Mutating a nanobody against an immunity protein 35 domain-containing protein from Chryseobacterium sp. Leaf405

Target sequence, possibly a single domain of the protein: MLTDKEMLEIANKYIKELEQQTNMELEIPKDFVRKSYGNIYDYVGKNRRLAGNAPFLVENMTGKIVVFGTSEDDNYYIREYEAGRWPKISMKKS

Starting nanobody, numbered sequentially along the chain: DVQLVESGGGLVQPGGSLRLSCAASESFSLSGIVAWYRQGPGEQRELVAVIFTSGDTFYADSVKGRFTISRDNAKNMVYLLMSNLRPEDTAVYYCNRLTNDPWGQGTQVTVSS

Backbone model:
């Protein structure tokens, strides 16, 4: 199981990817939501306000990054994740 | 359609080395964020290493300094070089992206004297 330090390291590296995609400087606030299955992080712009950014979960067993949506509040996505309905699963079968 | 194939596993002595390969079809790109995982007997699947789009890497503490993840974008391949293997590294190893893709079959690594 990943530690808080390890999950934050993954989170920061993911944000570095987003910086490249958005051409913006981003940071993760010190506050995060701890769950039994992982840590939920937000992110903000260092020099300007963001619109439409969504928090993301780093799972403590896998390090998998689960990005929440922006069309509902955060509690909606948390409930959907805990129920096994988020993220939406591809219906393609091998 | 899309197939993710792990390979390169086998039986190896403690202290030995193996290189695992993660291959995918042309339509299943491995140029983004890709990770290796492992699942030992009776255990949950755990993260081993991640390679990010930039080429930056992450390693679980249990494998730091012994394992190296790498990628060849031209071949659409991701690798895990495992060195100084220990019995506790025995597991089925999987590669996957950080998306909703199904898991592959994995490749068995067994470290035994």
């Amino acid at each position: 199981m990943l530690t808080d330090k390890e999950m934050l390291e993954i989170a920061n590296k993911y944000i570095k990817e987003l910086e490249q995609q958005t051409n913006m400087e981003l940071e993760i606030p010190k506050d995060f939501v701890r769950k039994s299955y992982g840590n939920i992080y937000d992110y903000v712009g260092k020099n300007r306000r963001l619109a439409g950014n969504a928090p993301f979960l780093v799972e403590n067993m896998t390090g998998k990054i689960v990005v929440f949506g922006t069309s509902e509040d955060d509690n909606y996505y948390i409930r959907e994740y805990e129920a096994g309905r988020w993220p939406k699963i591809s219906m393609k079968k091998s | 359609d899309v197939q993710l194939v792990e390979s390169g596993g086998g039986l190896v002595q403690p202290g030995g080395s193996l290189r695992l390969s993660c291959a995918a079809s042309e339509s299943f790109s491995l140029s983004g964020i890709v990770a290796w995982y492992r699942q030992g007997p009776g255990e949950q699947r755990e993260l081993v290493a991640v390679i990010f789009t930039s080429g930056d890497t992450f390693y679980a503490d249990s494998v730091k300094g012994r394992f190296t993840i790498s990628r060849d974008n031209a071949k659409n391949m991701v690798y895990l070089l495992m060195s100084n293997l220990r019995p506790e590294d025995t597991a089925v190893y999987y590669c996957n992206r950080l998306t909703n893709d199904p898991w592959g079959q994995g490749t068995q690594v067994t470290v035994s004297s």

All structures and outcomes described here are unverified predictions from a structural model, not measurements.

Given F52->M in CDR2, the binder was expected to bind the target worse than the starting design did. F52 had rested against K13 and E17 on a target helix, and with methionine the model could not place the binder reliably. That left no new contacts to compare, but a flexible chain may have been a poor substitute for a flat, rigid ring. The starting sequence remained the working design.

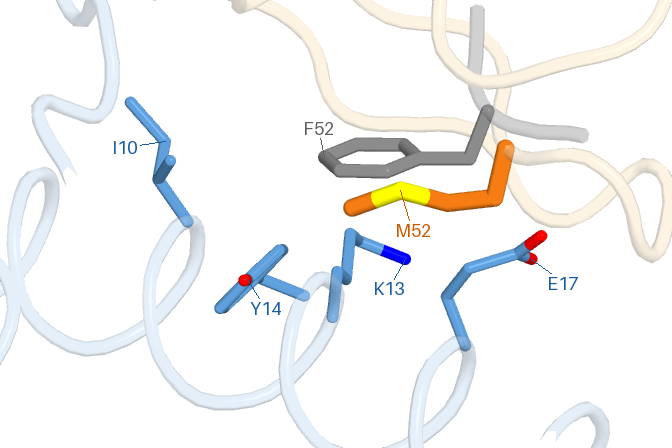
F52->M beside target I10, K13, Y14 and E17, with the old side chain in gray, the new one in orange and the target's residues in blue. Throughout, dashed lines are the polar contacts of just the one model drawn; the text goes by what most predictions agree on, which may be fewer bonds.

With T99->M in CDR3, predicted binding came out about equal to that of the working design. T99 had made a backbone hydrogen bond with target K64, whereas methionine only grazed K64 and I65. Elsewhere, the binder's N100 gained a hydrogen bond to K64 and its D56 a salt bridge with target K16. These changes may have offset one another, and the mutation was not kept.

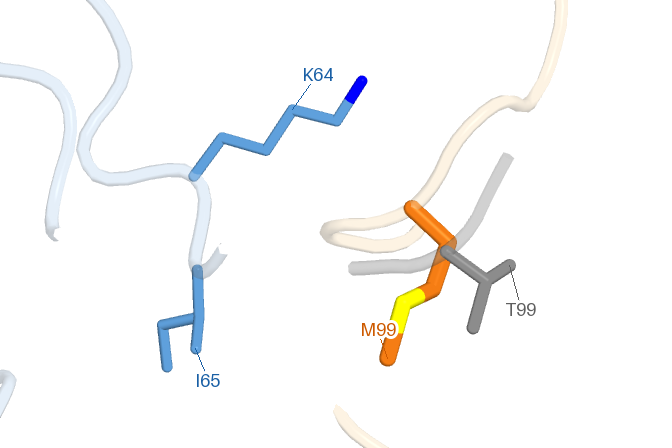
T99->M with target K64 and I65.

In terms of predicted binding, S54->T in CDR2 was an improvement over the working design. Serine had made a backbone hydrogen bond with target E17, while threonine lay against both K16 and E17. The binder's T53 also settled against E17, and its D56 formed a salt bridge with K16. Threonine is serine with an extra methyl group, which plausibly fitted against the carbon stems of these long, charged side chains. This variant became the working design.

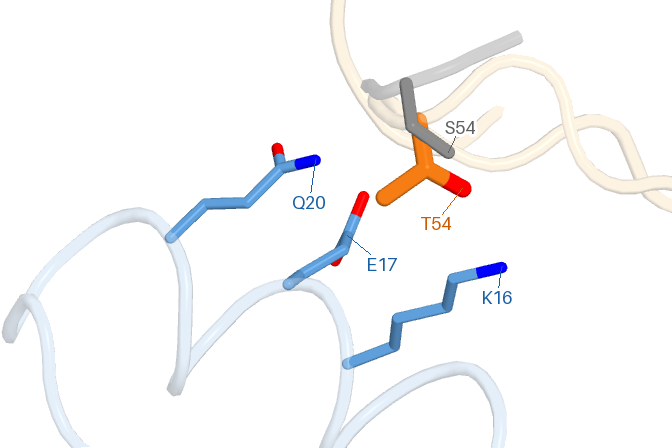
S54->T with target K16, E17 and Q20.

If given T53->E, also in CDR2, the binder was predicted to bind no differently. Glutamate preserved the backbone hydrogen bond and close contact with target E17, but gave up threonine's other hydrogen bond to that residue and brought a negative charge near it. In return it hydrogen-bonded to target Q21, and the binder's T54 reached target Q20. The new contacts perhaps just paid for the repulsion. T53 stayed.

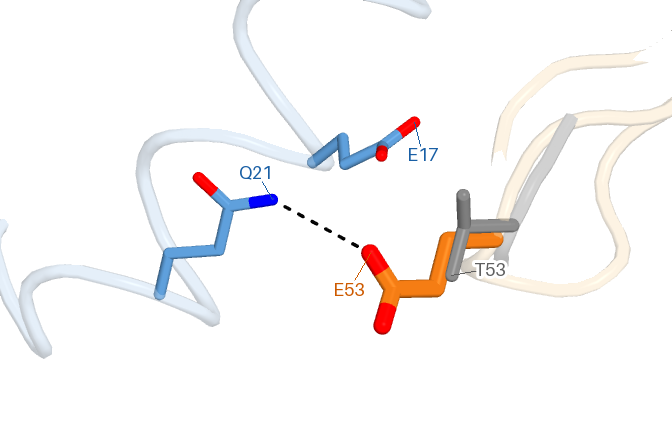
T53->E with target E17 and Q21.

With N96->E in CDR3, modelled binding came out stronger than for the working design. Asparagine had no consistent partner, but glutamate lay against K64, on a target strand, and formed a salt bridge with it. The binder's L98 also gained contact with target G63 and I65, including a backbone-to-backbone hydrogen bond with I65. Either the charge pair or the closer seating of the loop could have been responsible. The mutation joined T54 in the working design.

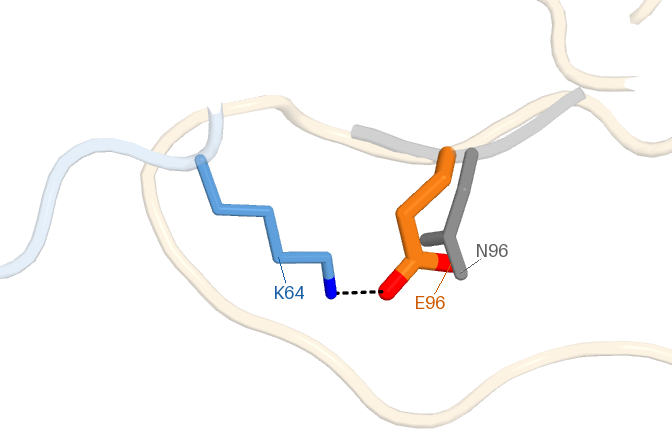
N96->E with target K64.

For predicted binding, T54->K was a step backward from the working design. Threonine had nestled among target K16, E17 and Q20, and lysine retained only Q20. The binder shifted on the target, with its F52 gaining contact with E17 and its T53 no longer resting against that residue. A long, positively charged side chain probably suited this snug spot beside K16 poorly, and threonine was retained.

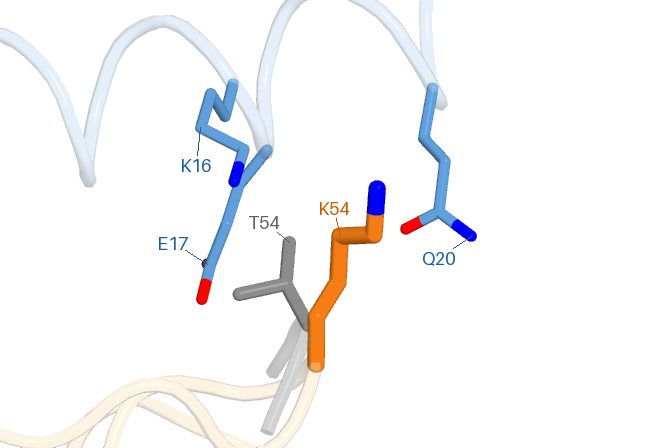
T54->K with target K16, E17 and Q20.

Given E96->M, the binder was expected to hold the target about as well as before. Methionine only brushed target K64, so the salt bridge disappeared, and the binder's W103 also lost its contact with K64. That this made no clear difference suggested that the salt bridge alone did not explain the earlier advantage of glutamate over asparagine. The working design kept E96.

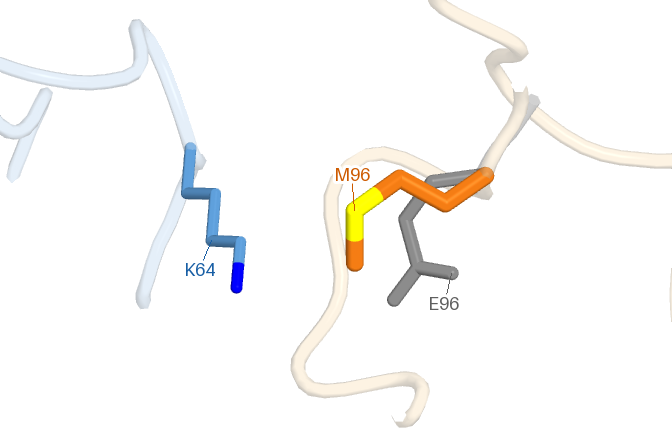
E96->M with target K64.

With I33->P in CDR1, computed binding came out stronger than for the working design. Isoleucine had leaned on target Y14 and E17, whereas proline made only slight contact with E17, so the contacts did not explain the gain. Proline restricts the backbone and may have held the loop in a useful shape, or the smaller side chain may have left neighboring residues more room. P33 was carried forward with T54 and E96.

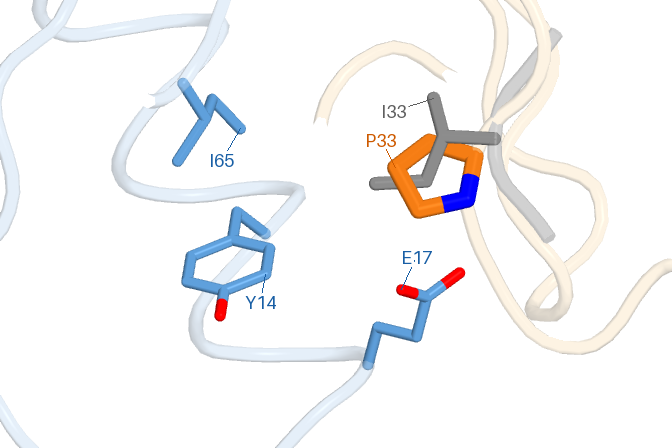
I33->P with target Y14, E17 and I65.

In terms of predicted binding, T54->S, a return to the starting residue, was a setback. Where threonine had met target K16, E17 and Q20, serine merely skimmed Q20, and the binder's L98 also lost contact with target G63. Threonine had now outperformed serine in two different sequence backgrounds, supporting the idea that its methyl group helped fill this spot. T54 remained.

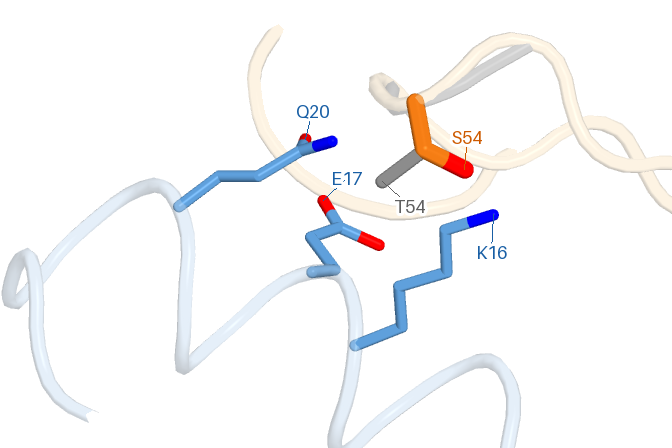
T54->S with target K16, E17 and Q20.

If given F52->L, the binder was predicted to bind the target far worse. In the working design, the phenylalanine ring sat against target I10, K13 and Y14. With leucine, no dependable binding arrangement emerged. Leucine and methionine are both hydrophobic, so greasiness alone seemed insufficient here, and the breadth or flatness of the ring probably mattered. F52 was kept.

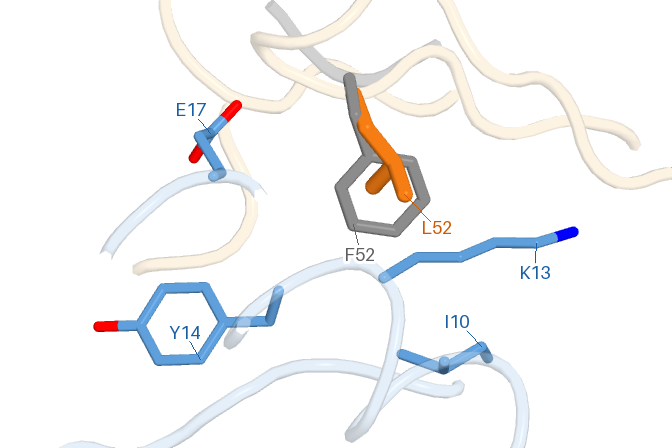
F52->L laid onto the working design's pose, with target I10, K13, Y14 and E17.

With P102->Q in CDR3, predicted binding came out level with the working design. Proline had only just reached K92, in a target loop, and glutamine found no lasting partner. Elsewhere, the binder's P33 drew closer to target E17. Position 102 appeared to lie at the fringe of the interface, where there was little to lose, and the mutation was not adopted.

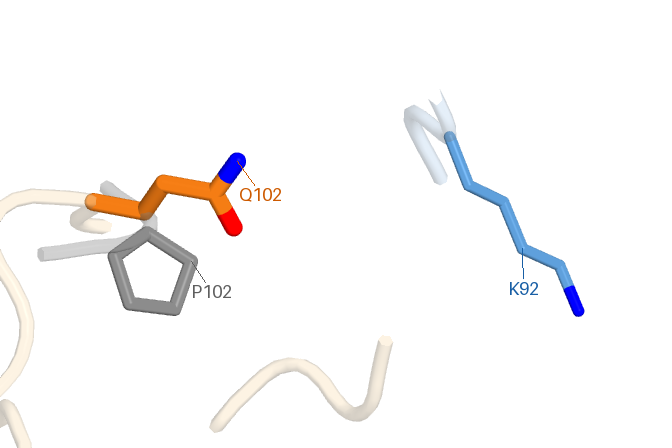
P102->Q with target K92.

For modelled binding, P102->R was neither a gain nor a loss. Proline's faint contact with target K92 gave way to an arginine near the likewise positive target K93. Like charges repel, but flexible side chains at an exposed edge can be screened by water, which may be why the pairing was tolerated. P102 stayed in place.

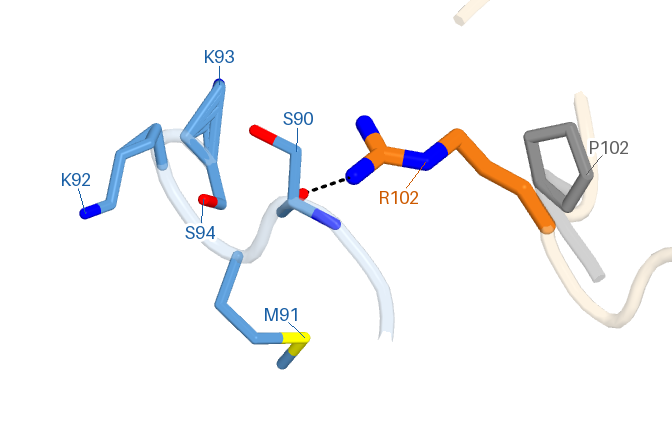
P102->R with target residues S90 to S94, including K92 and K93.

Given D56->Y in CDR2, the binder was expected to bind more weakly than the working design. Aspartate had rested against target K13 and formed a salt bridge with K16. Tyrosine lay against both lysines but had no negative charge to offer them. The added surface contact apparently could not replace the charge pairing, and the mutation was dropped.

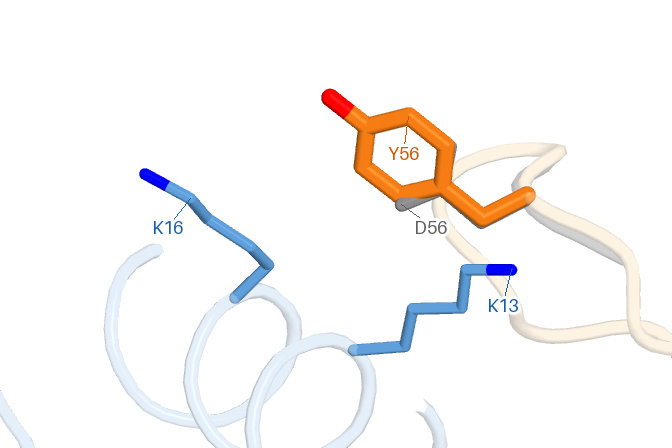
D56->Y with target K13 and K16.

With D56->T, predicted binding came out weaker than for the working design. Threonine lost the salt bridge with target K16 and kept only a glancing contact with K13. A large neutral residue and a small one had now both fallen short, which pointed to aspartate's charge as the useful feature beside these lysines. D56 was retained.

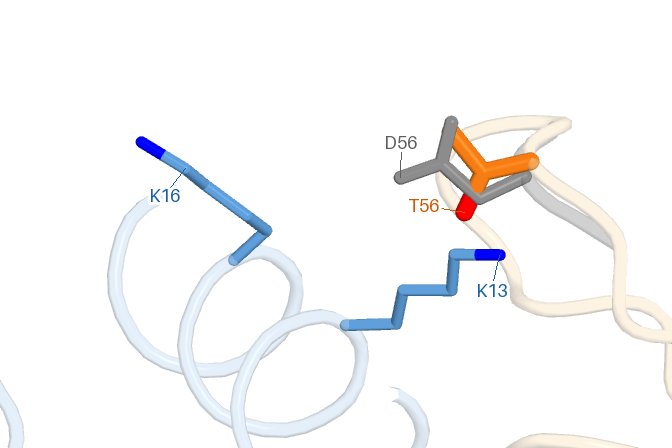
D56->T with target K13 and K16.

In terms of computed binding, S31->D in CDR1 was neither better nor worse than the working design. Serine and aspartate alike made only marginal contact with target Q21. The added charge found no partner, as might be expected of a side chain lying mostly outside the interface. The working design was unchanged.

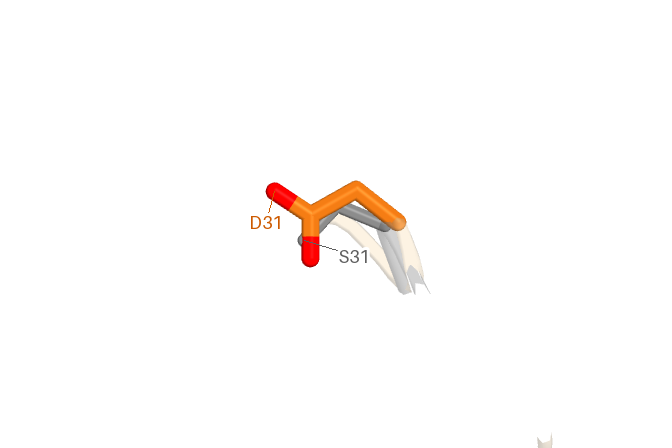
S31->D, with no target residue close enough to be drawn.

If given F52->W, the binder was predicted to bind much as before. Tryptophan kept phenylalanine's contacts with target I10 and K13, and exchanged Y14 for E17. Set beside the methionine and leucine variants, this suggested that the site needed an aromatic ring and could accommodate a larger one, though without benefit. Phenylalanine stayed.

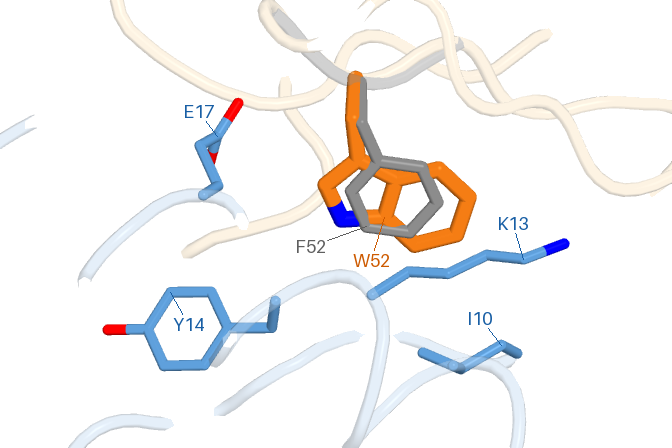
F52->W with target I10, K13, Y14 and E17.

With E96->G, modelled binding came out about the same as for the working design. Glycine, which has no side chain, lost the salt bridge with target K64 and made no regular contact of its own, while the binder's P33 and F52 both gained contact with target E17. As with methionine, the charge proved dispensable in the model. The earlier gain may have owed more to removing asparagine than to adding glutamate, although the contacts did not settle this. E96 was left in place.

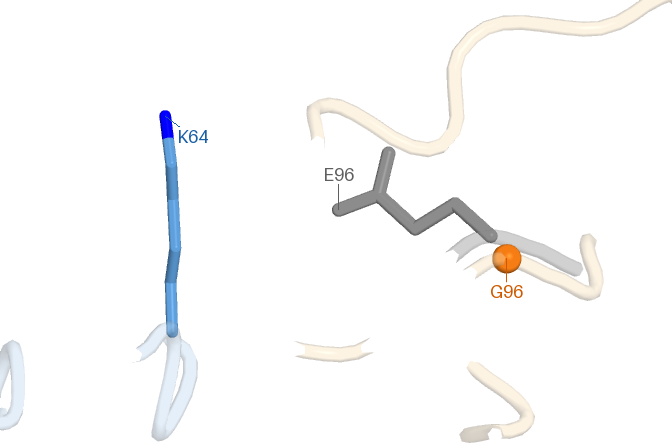
E96->G with target K64.

For predicted binding, F58->L in CDR2 was a step down from the working design. Phenylalanine had spread across target L2, E6, E9 and I10. Leucine still met E9 and I10 and reached K13, but lost L2 and E6, and the binder's T57 lost its backbone hydrogen bond with K13. The smaller side chain seemed unable to span the same patch, so F58 was kept.

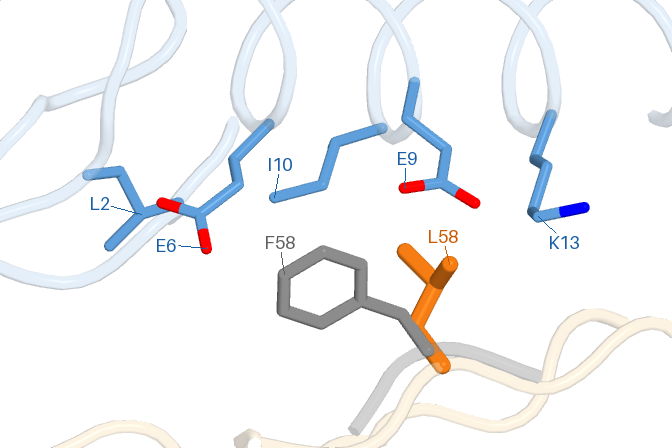
F58->L with target L2, E6, E9, I10 and K13.

Given G32->P in CDR1, the binder was expected to bind the target less well. Glycine had lightly touched target E17 and proline had no stable contact, while the binder's neighboring P33 moved against E17. Such small changes hardly explained the loss. Glycine allows backbone angles that proline forbids, so the loop may have needed that freedom here, even though proline was favored one position along. The mutation was not kept.

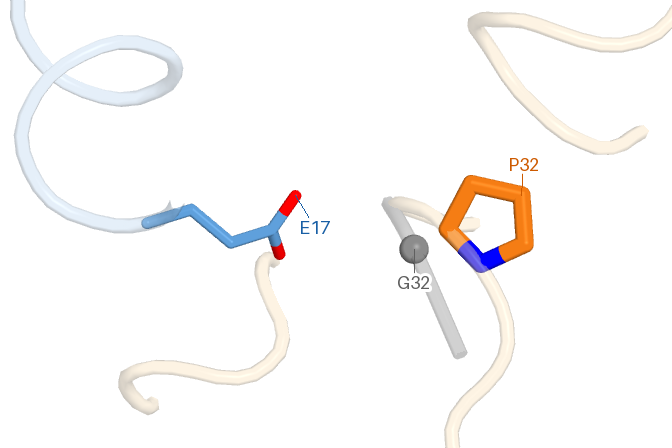
G32->P with target E17.

The best design overall carried I33->P + S54->T + N96->E. It was predicted to bind far better than the starting nanobody, although the model was only moderately confident of its interface.

Its sequence was: DVQLVESGGGLVQPGGSLRLSCAASESFSLSGPVAWYRQGPGEQRELVAVIFTTGDTFYADSVKGRFTISRDNAKNMVYLLMSNLRPEDTAVYYCERLTNDPWGQGTQVTVSS

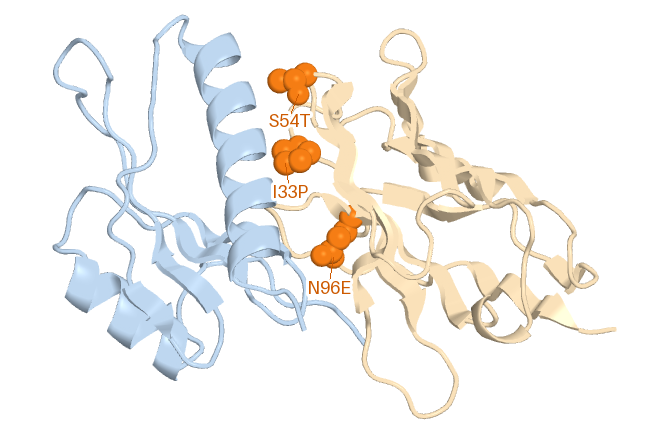
The whole final complex, with the target in pale blue, the binder in pale orange and the side chains that differ from the start as orange spheres.

The predictions favored a binder whose CDR2 fitted closely along the target's helical face from E6 to Q20. They called for an aromatic ring at binder position 52, either phenylalanine or tryptophan, against target I10 and K13, and preferred phenylalanine at 58 across target L2, E6, E9 and I10. Position 54 did best with a compact, branched threonine among target K16, E17 and Q20, and position 56 with a negatively charged aspartate beside target K13 and K16. The binder's T53 and T57 added hydrogen bonds with target E17 and K13. In CDR1, glycine at 32 followed by proline at 33 was favored, possibly for loop shape.

A second patch placed the binder's L98 against target G63, K64 and I65, its T99 against Y14 and I65, and its framework residues Y37 and L47 against T62. Of these binder residues only T99 was varied, and it tolerated methionine. Position 96 favored glutamate over asparagine but did equally well with methionine or glycine, so its salt bridge with target K64 appeared optional. The substitutions tried at binder positions 31, 53 and 102 made little difference. The changes to avoid, by these predictions, were methionine or leucine at 52, leucine at 58, serine or lysine at 54, neutral residues at 56 and proline at 32.